# Helix against helix: a minibinder for GrpE

The target was GrpE from a bacterium of the Parcubacteria group, a protein generally known as the nucleotide exchange factor of the chaperone DnaK.

Target sequence: MMEEEKLKDIEGKKSEPPKDEEGIIYDEANEDNARIIIENLRKKLKECRVEKQKYLDGWQRAQADFANFKRRNEEQLAEWSKILGEGLMKDILSVLDSLDAAIASNPKDQGLLTLKNQMHTVLKKHGLEEIKSVNEKFNPQLHEVVECEEGEQEHSGEIVSGEIQKGYMLNGKLLRVAKVRVRK

The starting binder was a 72-residue minibinder with two main helices.

Starting sequence: SDDEEHKEYAPYLAQQFQVVMEQLKQAKKEAEDDDDDEEKKRKAKEALAPSLVMFLSFLAQLKRFLRARARR

Folding the sequences together gives this model.
Amino acid sequence: MMEEEKLKDIEGKKSEPPKDEEGIIYDEANEDNARIIIENLRKKLKECRVEKQKYLDGWQRAQADFANFKRRNEEQLAEWSKILGEGLMKDILSVLDSLDAAIASNPKDQGLLTLKNQMHTVLKKHGLEEIKSVNEKFNPQLHEVVECEEGEQEHSGEIVSGEIQKGYMLNGKLLRVAKVRVRK
Amino acid sequence: SDDEEHKEYAPYLAQQFQVVMEQLKQAKKEAEDDDDDEEKKRKAKEALAPSLVMFLSFLAQLKRFLRARARR
Repeated sequence: MMEEEKLKDIEGKKSEPPKDEEGIIYDEANEDNARIIIENLRKKLKECRVEKQKYLDGWQRAQADFANFKRRNEEQLAEWSKILGEGLMKDILSVLDSLDAAIASNPKDQGLLTLKNQMHTVLKKHGLEEIKSVNEKFNPQLHEVVECEEGEQEHSGEIVSGEIQKGYMLNGKLLRVAKVRVRK
Repeated sequence: SDDEEHKEYAPYLAQQFQVVMEQLKQAKKEAEDDDDDEEKKRKAKEALAPSLVMFLSFLAQLKRFLRARARR
């Protein structure tokens, strides 16, 4: 509660001291100038207090918004996959495919590798996981053969020798098979 | 030391990706967490569209950037 600046000169904090006229001989012009100065200072102080309250209110609102955002985000990480429809997730996979192509063309670009790691970290928290393909045994439930090649490995069974397009699982459910090359 | 433009761009894109994903998640949850009020339900669905547009626009921009780099 703000202390009211009710200009009831009787209890005003500023105008409480009684005027002592015994030391003032001639002061009409100075008194008028002093009144103007005091009034200007009071106005500036009031404006400053209003502006201060605006910043305080704004800061408190921003703090509350951030705390609510953080809490809601942490409590609903597991629901992200449920909120994202399959169509939106396919759009995200298309971006990941473009990222993989960019990295393949620029394998020394550390910015792209950093971006990949950060996006995969975010997406893994929301239930997206990459299907392991290269050097794994071919699994028709997880992989789709799009290329075959004659291997030089003498003891290779059907082993995934290359990955043409990454496959993904969403919360343990198949979202997209990996398109692979196998070596006989 | 290296290409500072590349370093600054990648962290910025990753941060923006996280922001737009969380904004869309929040907007979609509010649109789906509707009660019996049909006026409220319609307003929540209309508020979802700007978040979806922002998300898809960012994905399109990001994909375009990545495809340009893949051509190199």

The site was a largely helical, hydrophobic surface with polar edges. Binder helix 1 lay along the target from G111 to H126, while helix 2 followed it from L88 to D109. Every structure and outcome described here was computed, not measured. Each step applied a set of mutations to the running best and was compared with it.

## The hydrophobic core and its edges

Step 1 combined M21E, E22R, L62F and R67S, and predicted affinity fell sharply. In helix 1, M21 had packed against the target's H126 and E22 had hydrogen-bonded to it. In helix 2, L62 had rested on the target's V95 and M119, while R67 only grazed its S98. The variant had no reliable pose, so its new contacts were unknown. A charge at 21 or a bulky ring at 62 could each have disturbed the packing.

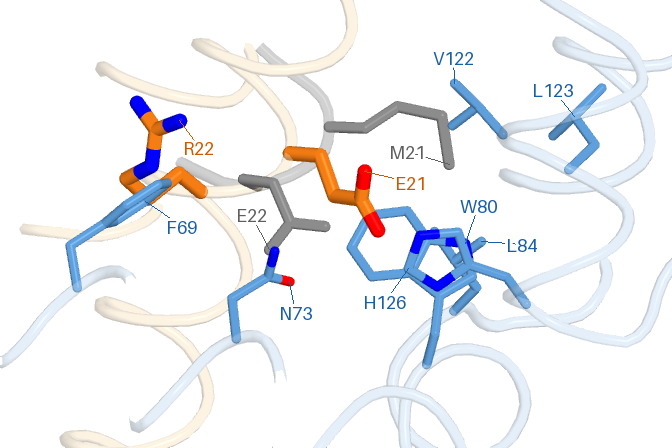
M21E and E22R laid onto the earlier pose near target V122, L123 and H126, with old side chains gray, new ones orange and target residues blue. These views use one predicted model apiece and draw its polar contacts as dashes; only those that persist from model to model count as bonds in the text.

With Q18I and L62F in step 2, affinity was expected to drop steeply. Binder Q18 had lain against the target's V122, a reasonable neighbor for isoleucine, yet no convincing complex emerged. Phenylalanine at 62 may have been too large or rigid for the space by target V95 and M119, though it was never tested alone.

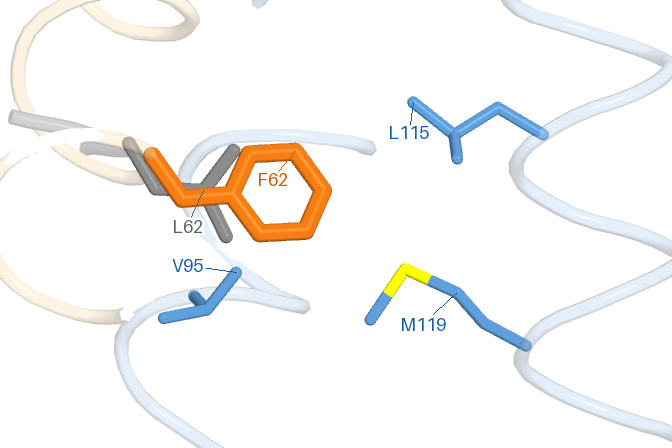
L62F beside target V95, L115 and M119.

In step 3, the L66M and R72L variant was badly impaired in modelled binding. Binder L66 had packed on the target's S98 and L99, whereas R72 only brushed its S105 and N106. The variant could not be placed with confidence. Methionine is hydrophobic too, so if position 66 was responsible, leucine's shape probably mattered.

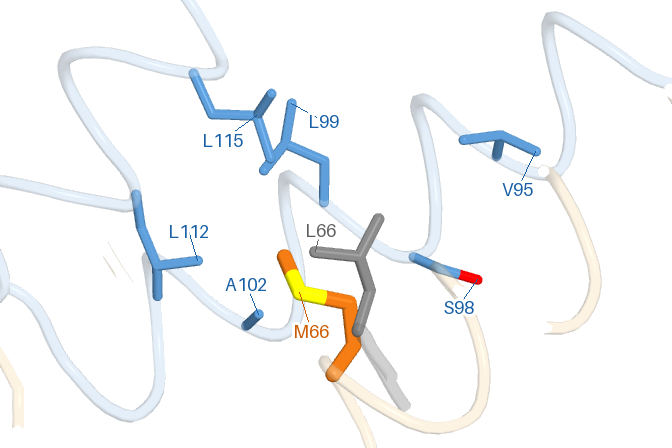
L66M laid onto the earlier pose near target S98, L99 and A102.

Step 4 set M21Q and K29D against the running best, and its predicted binding was judged far worse. The pose became uncertain. Binder K29 had made no lasting contact, which cast suspicion on the polar amide replacing methionine beside target H126. Aspartate could also have weakened helix 1 itself.

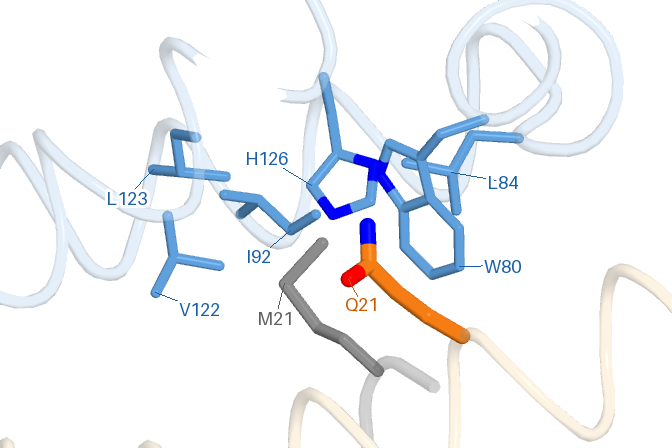
M21Q laid onto the earlier pose near target V122, L123 and H126.

Step 5 brought A10K, K29E, L62R and R69M, which greatly lowered computed affinity and left no dependable pose. Binder A10 had sat against the target's G111, probably with little room for lysine. L62R put a charge where leucine had met hydrophobic side chains. Binder R69 had made a salt bridge to target D109, impossible for methionine, and a backbone hydrogen bond with target N106. Any of these changes could have contributed.

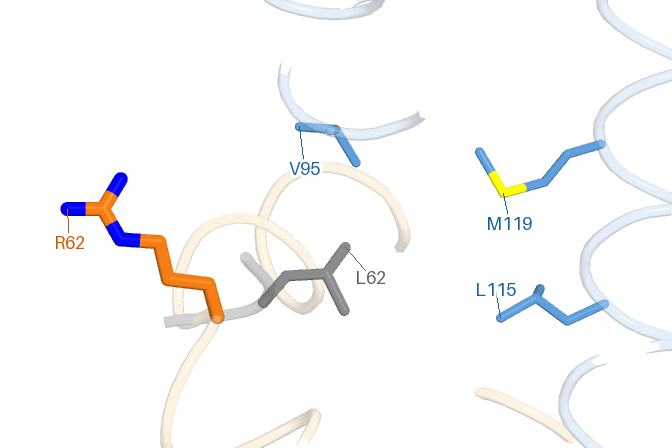
L62R beside target V95, L115 and M119.

For F65D and A70Y in step 6, the affinity prediction pointed far downward. Binder A70 had nestled against the target's A101 and A102, with a backbone hydrogen bond to its S105, and F65 had only skimmed its L112. No trustworthy pose remained. Tyrosine may have crowded that close approach, and aspartate may have destabilized helix 2.

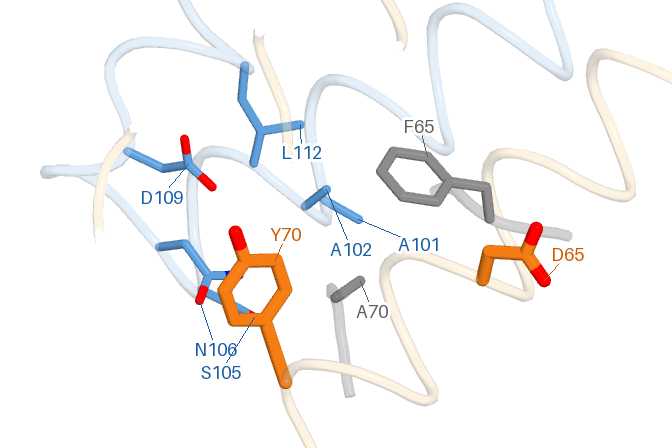
A70Y and F65D laid onto the earlier pose near target A101, A102, S105 and L112.

Given M21F and R72Q in step 7, affinity was expected to rise. Where methionine had packed only on the target's H126, F21 also reached its I92, V122 and L123. Binder L24 gained contact with target L88, and binder L48 with target L84. Q72 remained peripheral, just brushing target N106. The ring's fuller coverage of a hydrophobic patch was the likelier cause, although it was not isolated. Both mutations entered the running best.

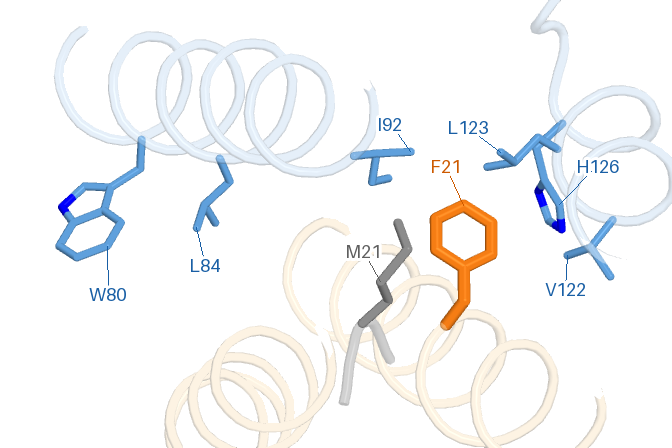
M21F among target I92, V122, L123 and H126.

As for binding, step 8's F21Y and L66N variant was predicted to be severely impaired. It had no credible pose. Tyrosine added a hydroxyl to the ring by target V122 and L123, while asparagine put a short polar group where leucine had covered target S98 and L99. This step alone could not separate the two.

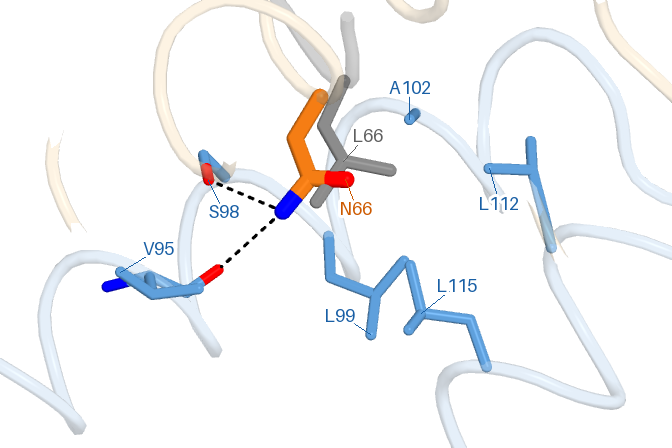
L66N beside target S98, L99 and A102.

Step 9's E22T and L66V variant was weighed against the running best, and its modelled binding came out worse. Binder E22 had formed a salt bridge with the target's K125 and a hydrogen bond with its H126; threonine held neither. V66 still packed on target S98 and L99, but binder A70 lost target A101 and S105, and L48 lost target L84. Binder L62 and R69 picked up target L115 and L112, respectively. The shorter, β-branched valine may have shifted how helix 2 sat.

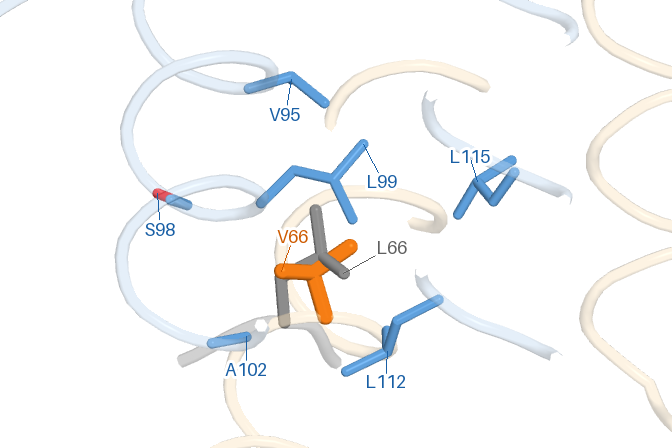
L66V beside target S98, L99 and A102.

## The binder's loop and its flanking helices

Step 10 introduced K7S, D35T, K41F and L52H, which raised predicted affinity. Binder K41 had made no stable contact, but F41 packed against the target's F69, K70, N73 and E74. In the loop, T35 gained a backbone hydrogen bond to target K70, and the neighboring D34 formed a salt bridge with that lysine. Binder K45 also met target N73, although L48 lost target L84. H52 touched target L84 as leucine had, and position 7 stayed out of contact.

The interface had spread farther along the target, plausibly because an aromatic ring can rest on both another ring and the hydrocarbon stems of charged side chains. No mutation could take sole credit, and all four were carried forward.

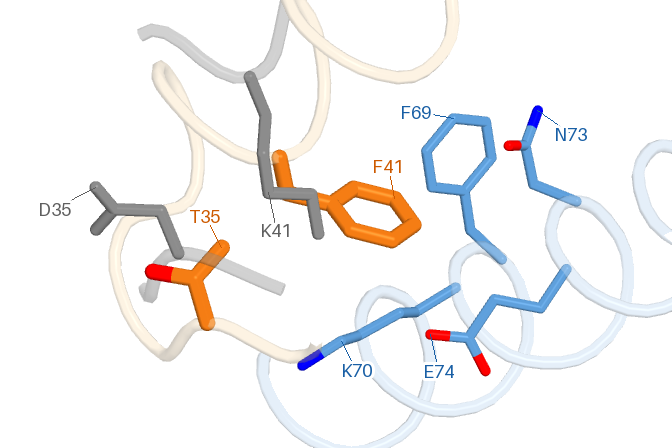
K41F and D35T near target F69, K70, N73 and E74.

Step 11 paired Q18L with K28F, and the affinity forecast turned sharply down. Binder Q18 had hydrogen-bonded to the target's Q118 and packed on its Q118 and V122; leucine only grazed V122. K28 had hardly reached target S81, whereas F28 packed on target W80, S81 and L84. Binder F41 added target Q76 and L77, and K45 added target W80. However, binder D34 and T35 let go of target K70, and binder E38 left target F66. The new packing may have come at the cost of displacing the loop.

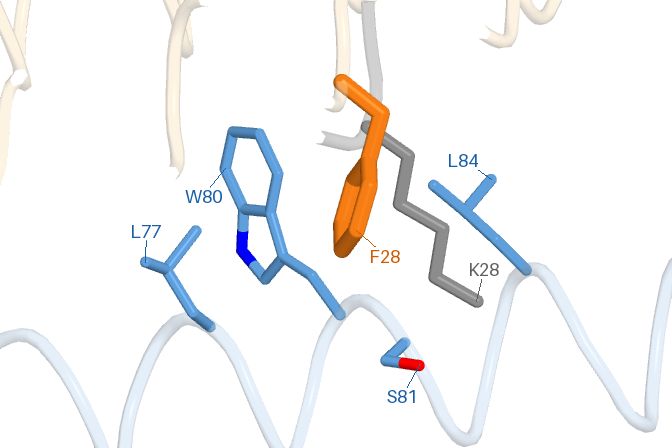
K28F near target L77, W80, S81 and L84, with the old binder laid onto the new pose.

With K28E and A49F in step 12, affinity was expected to increase. Binder A49 had scarcely reached the target's W80, and F49 now packed against it, while E28 made no persistent contact. Binder E22's salt bridge to target K125 reappeared, although F41 lost target E74 and L66 lost target A102. Aromatic packing on the tryptophan was the most natural explanation, but a contribution from K28E could not be excluded. Both mutations joined the running best.

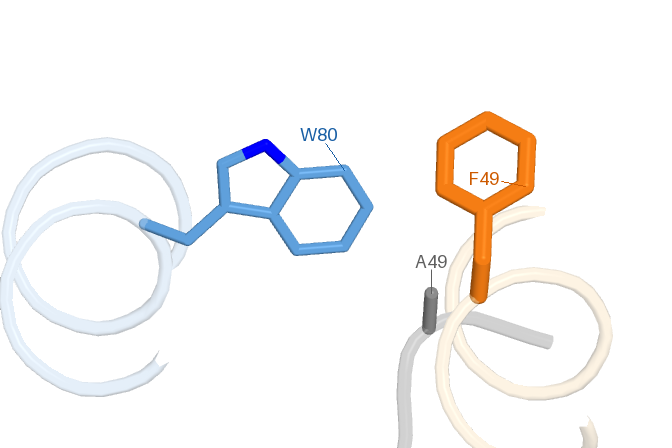
A49F beside target W80.

## Along both helices

In step 13, the A10E, D34N, F49E and L66R variant was much impaired in computed binding, with no reliable pose. Charges replaced three nonpolar binder residues: A10 against target G111, F49 against target W80, and L66 against target S98 and L99. Burying charges without partners is costly, which probably mattered here. D34N also removed the charge that paired with target K70, and any relief of repulsion from target E74 evidently fell short.

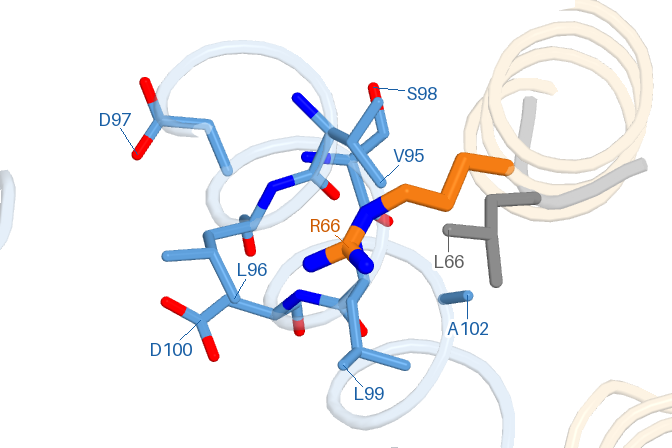
L66R laid onto the earlier pose near target V95, S98, L99 and A102.

Step 14 put E22D, D36R, E38Y and L62P up against the running best, and predicted binding was judged far poorer. No convincing complex formed in the model. Binder L62 had covered the target's V95, L115 and M119, and proline, which breaks a helix's backbone hydrogen bonding, was the leading suspect. The other mutations shortened the acid that reached target K125, altered the residue packing on target F66, and put a positive charge near target K70.

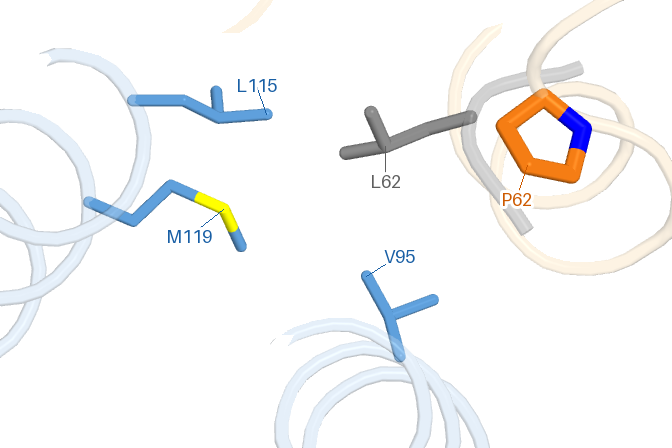
L62P laid onto the earlier pose near target V95, L115 and M119.

Step 15 made F21Y and E22S, which left predicted affinity about unchanged. Y21 packed on the target's V122, L123 and H126 just as phenylalanine had. S22 gave up glutamate's links to target K125 and H126. Unless the two effects cancelled, the hydroxyl was tolerated and those polar links were dispensable. In hindsight, that pointed to position 66 in steps 8 and 9, although the background design had since changed. Neither mutation was kept.

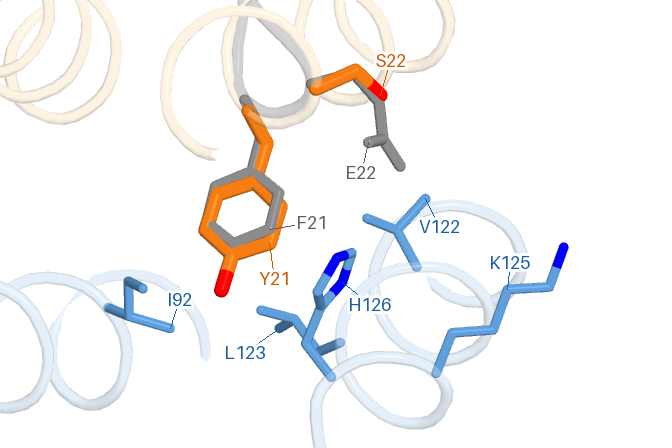
F21Y and E22S near target V122, L123, K125 and H126.

## The whole interface

The best design overall came from step 12 and carried K7S, M21F, K28E, D35T, K41F, A49F, L52H and R72Q. Its interface was confidently modelled, and it was predicted to bind far better than the start.

Final sequence: SDDEEHSEYAPYLAQQFQVVFEQLKQAEKEAEDDTDDEEKFRKAKEALFPSHVMFLSFLAQLKRFLRARARQ

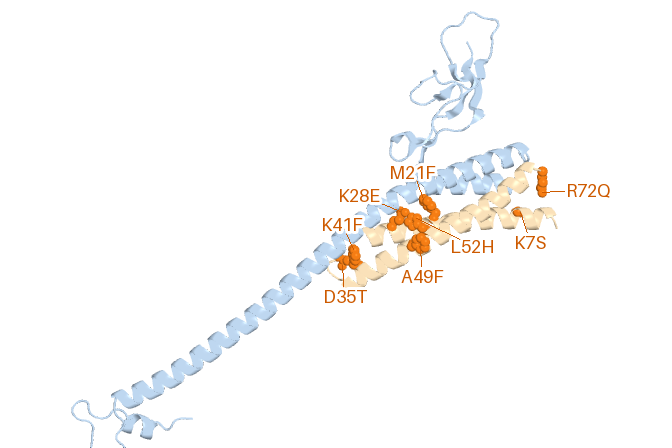
The final complex, with the target pale blue, the binder pale orange and side chains that differ from the start as orange spheres.

The predictions favored a long hydrophobic interface. On helix 1, binder F17 and an aromatic residue at 21 covered the target around V122 and L123. On helix 2, binder F55, L59, L62 and L66 tracked the target from L88 to L99. Leucine looked safest at 62 and 66, since every variant replacing either fared worse, though always with other mutations present. The favored designs extended this surface with phenylalanines at binder 41, against target F69, and binder 49, against target W80.

At the edges, the predictions favored keeping small residues at binder 10 and 70, glutamine at 18 for target Q118, and the loop's hold on target K70 through D34 and T35. Binder E22 appeared negotiable. They disfavored variants with charges or polar amides in the hydrophobic core, proline within helix 2, or added bulk that gained one patch while loosening another.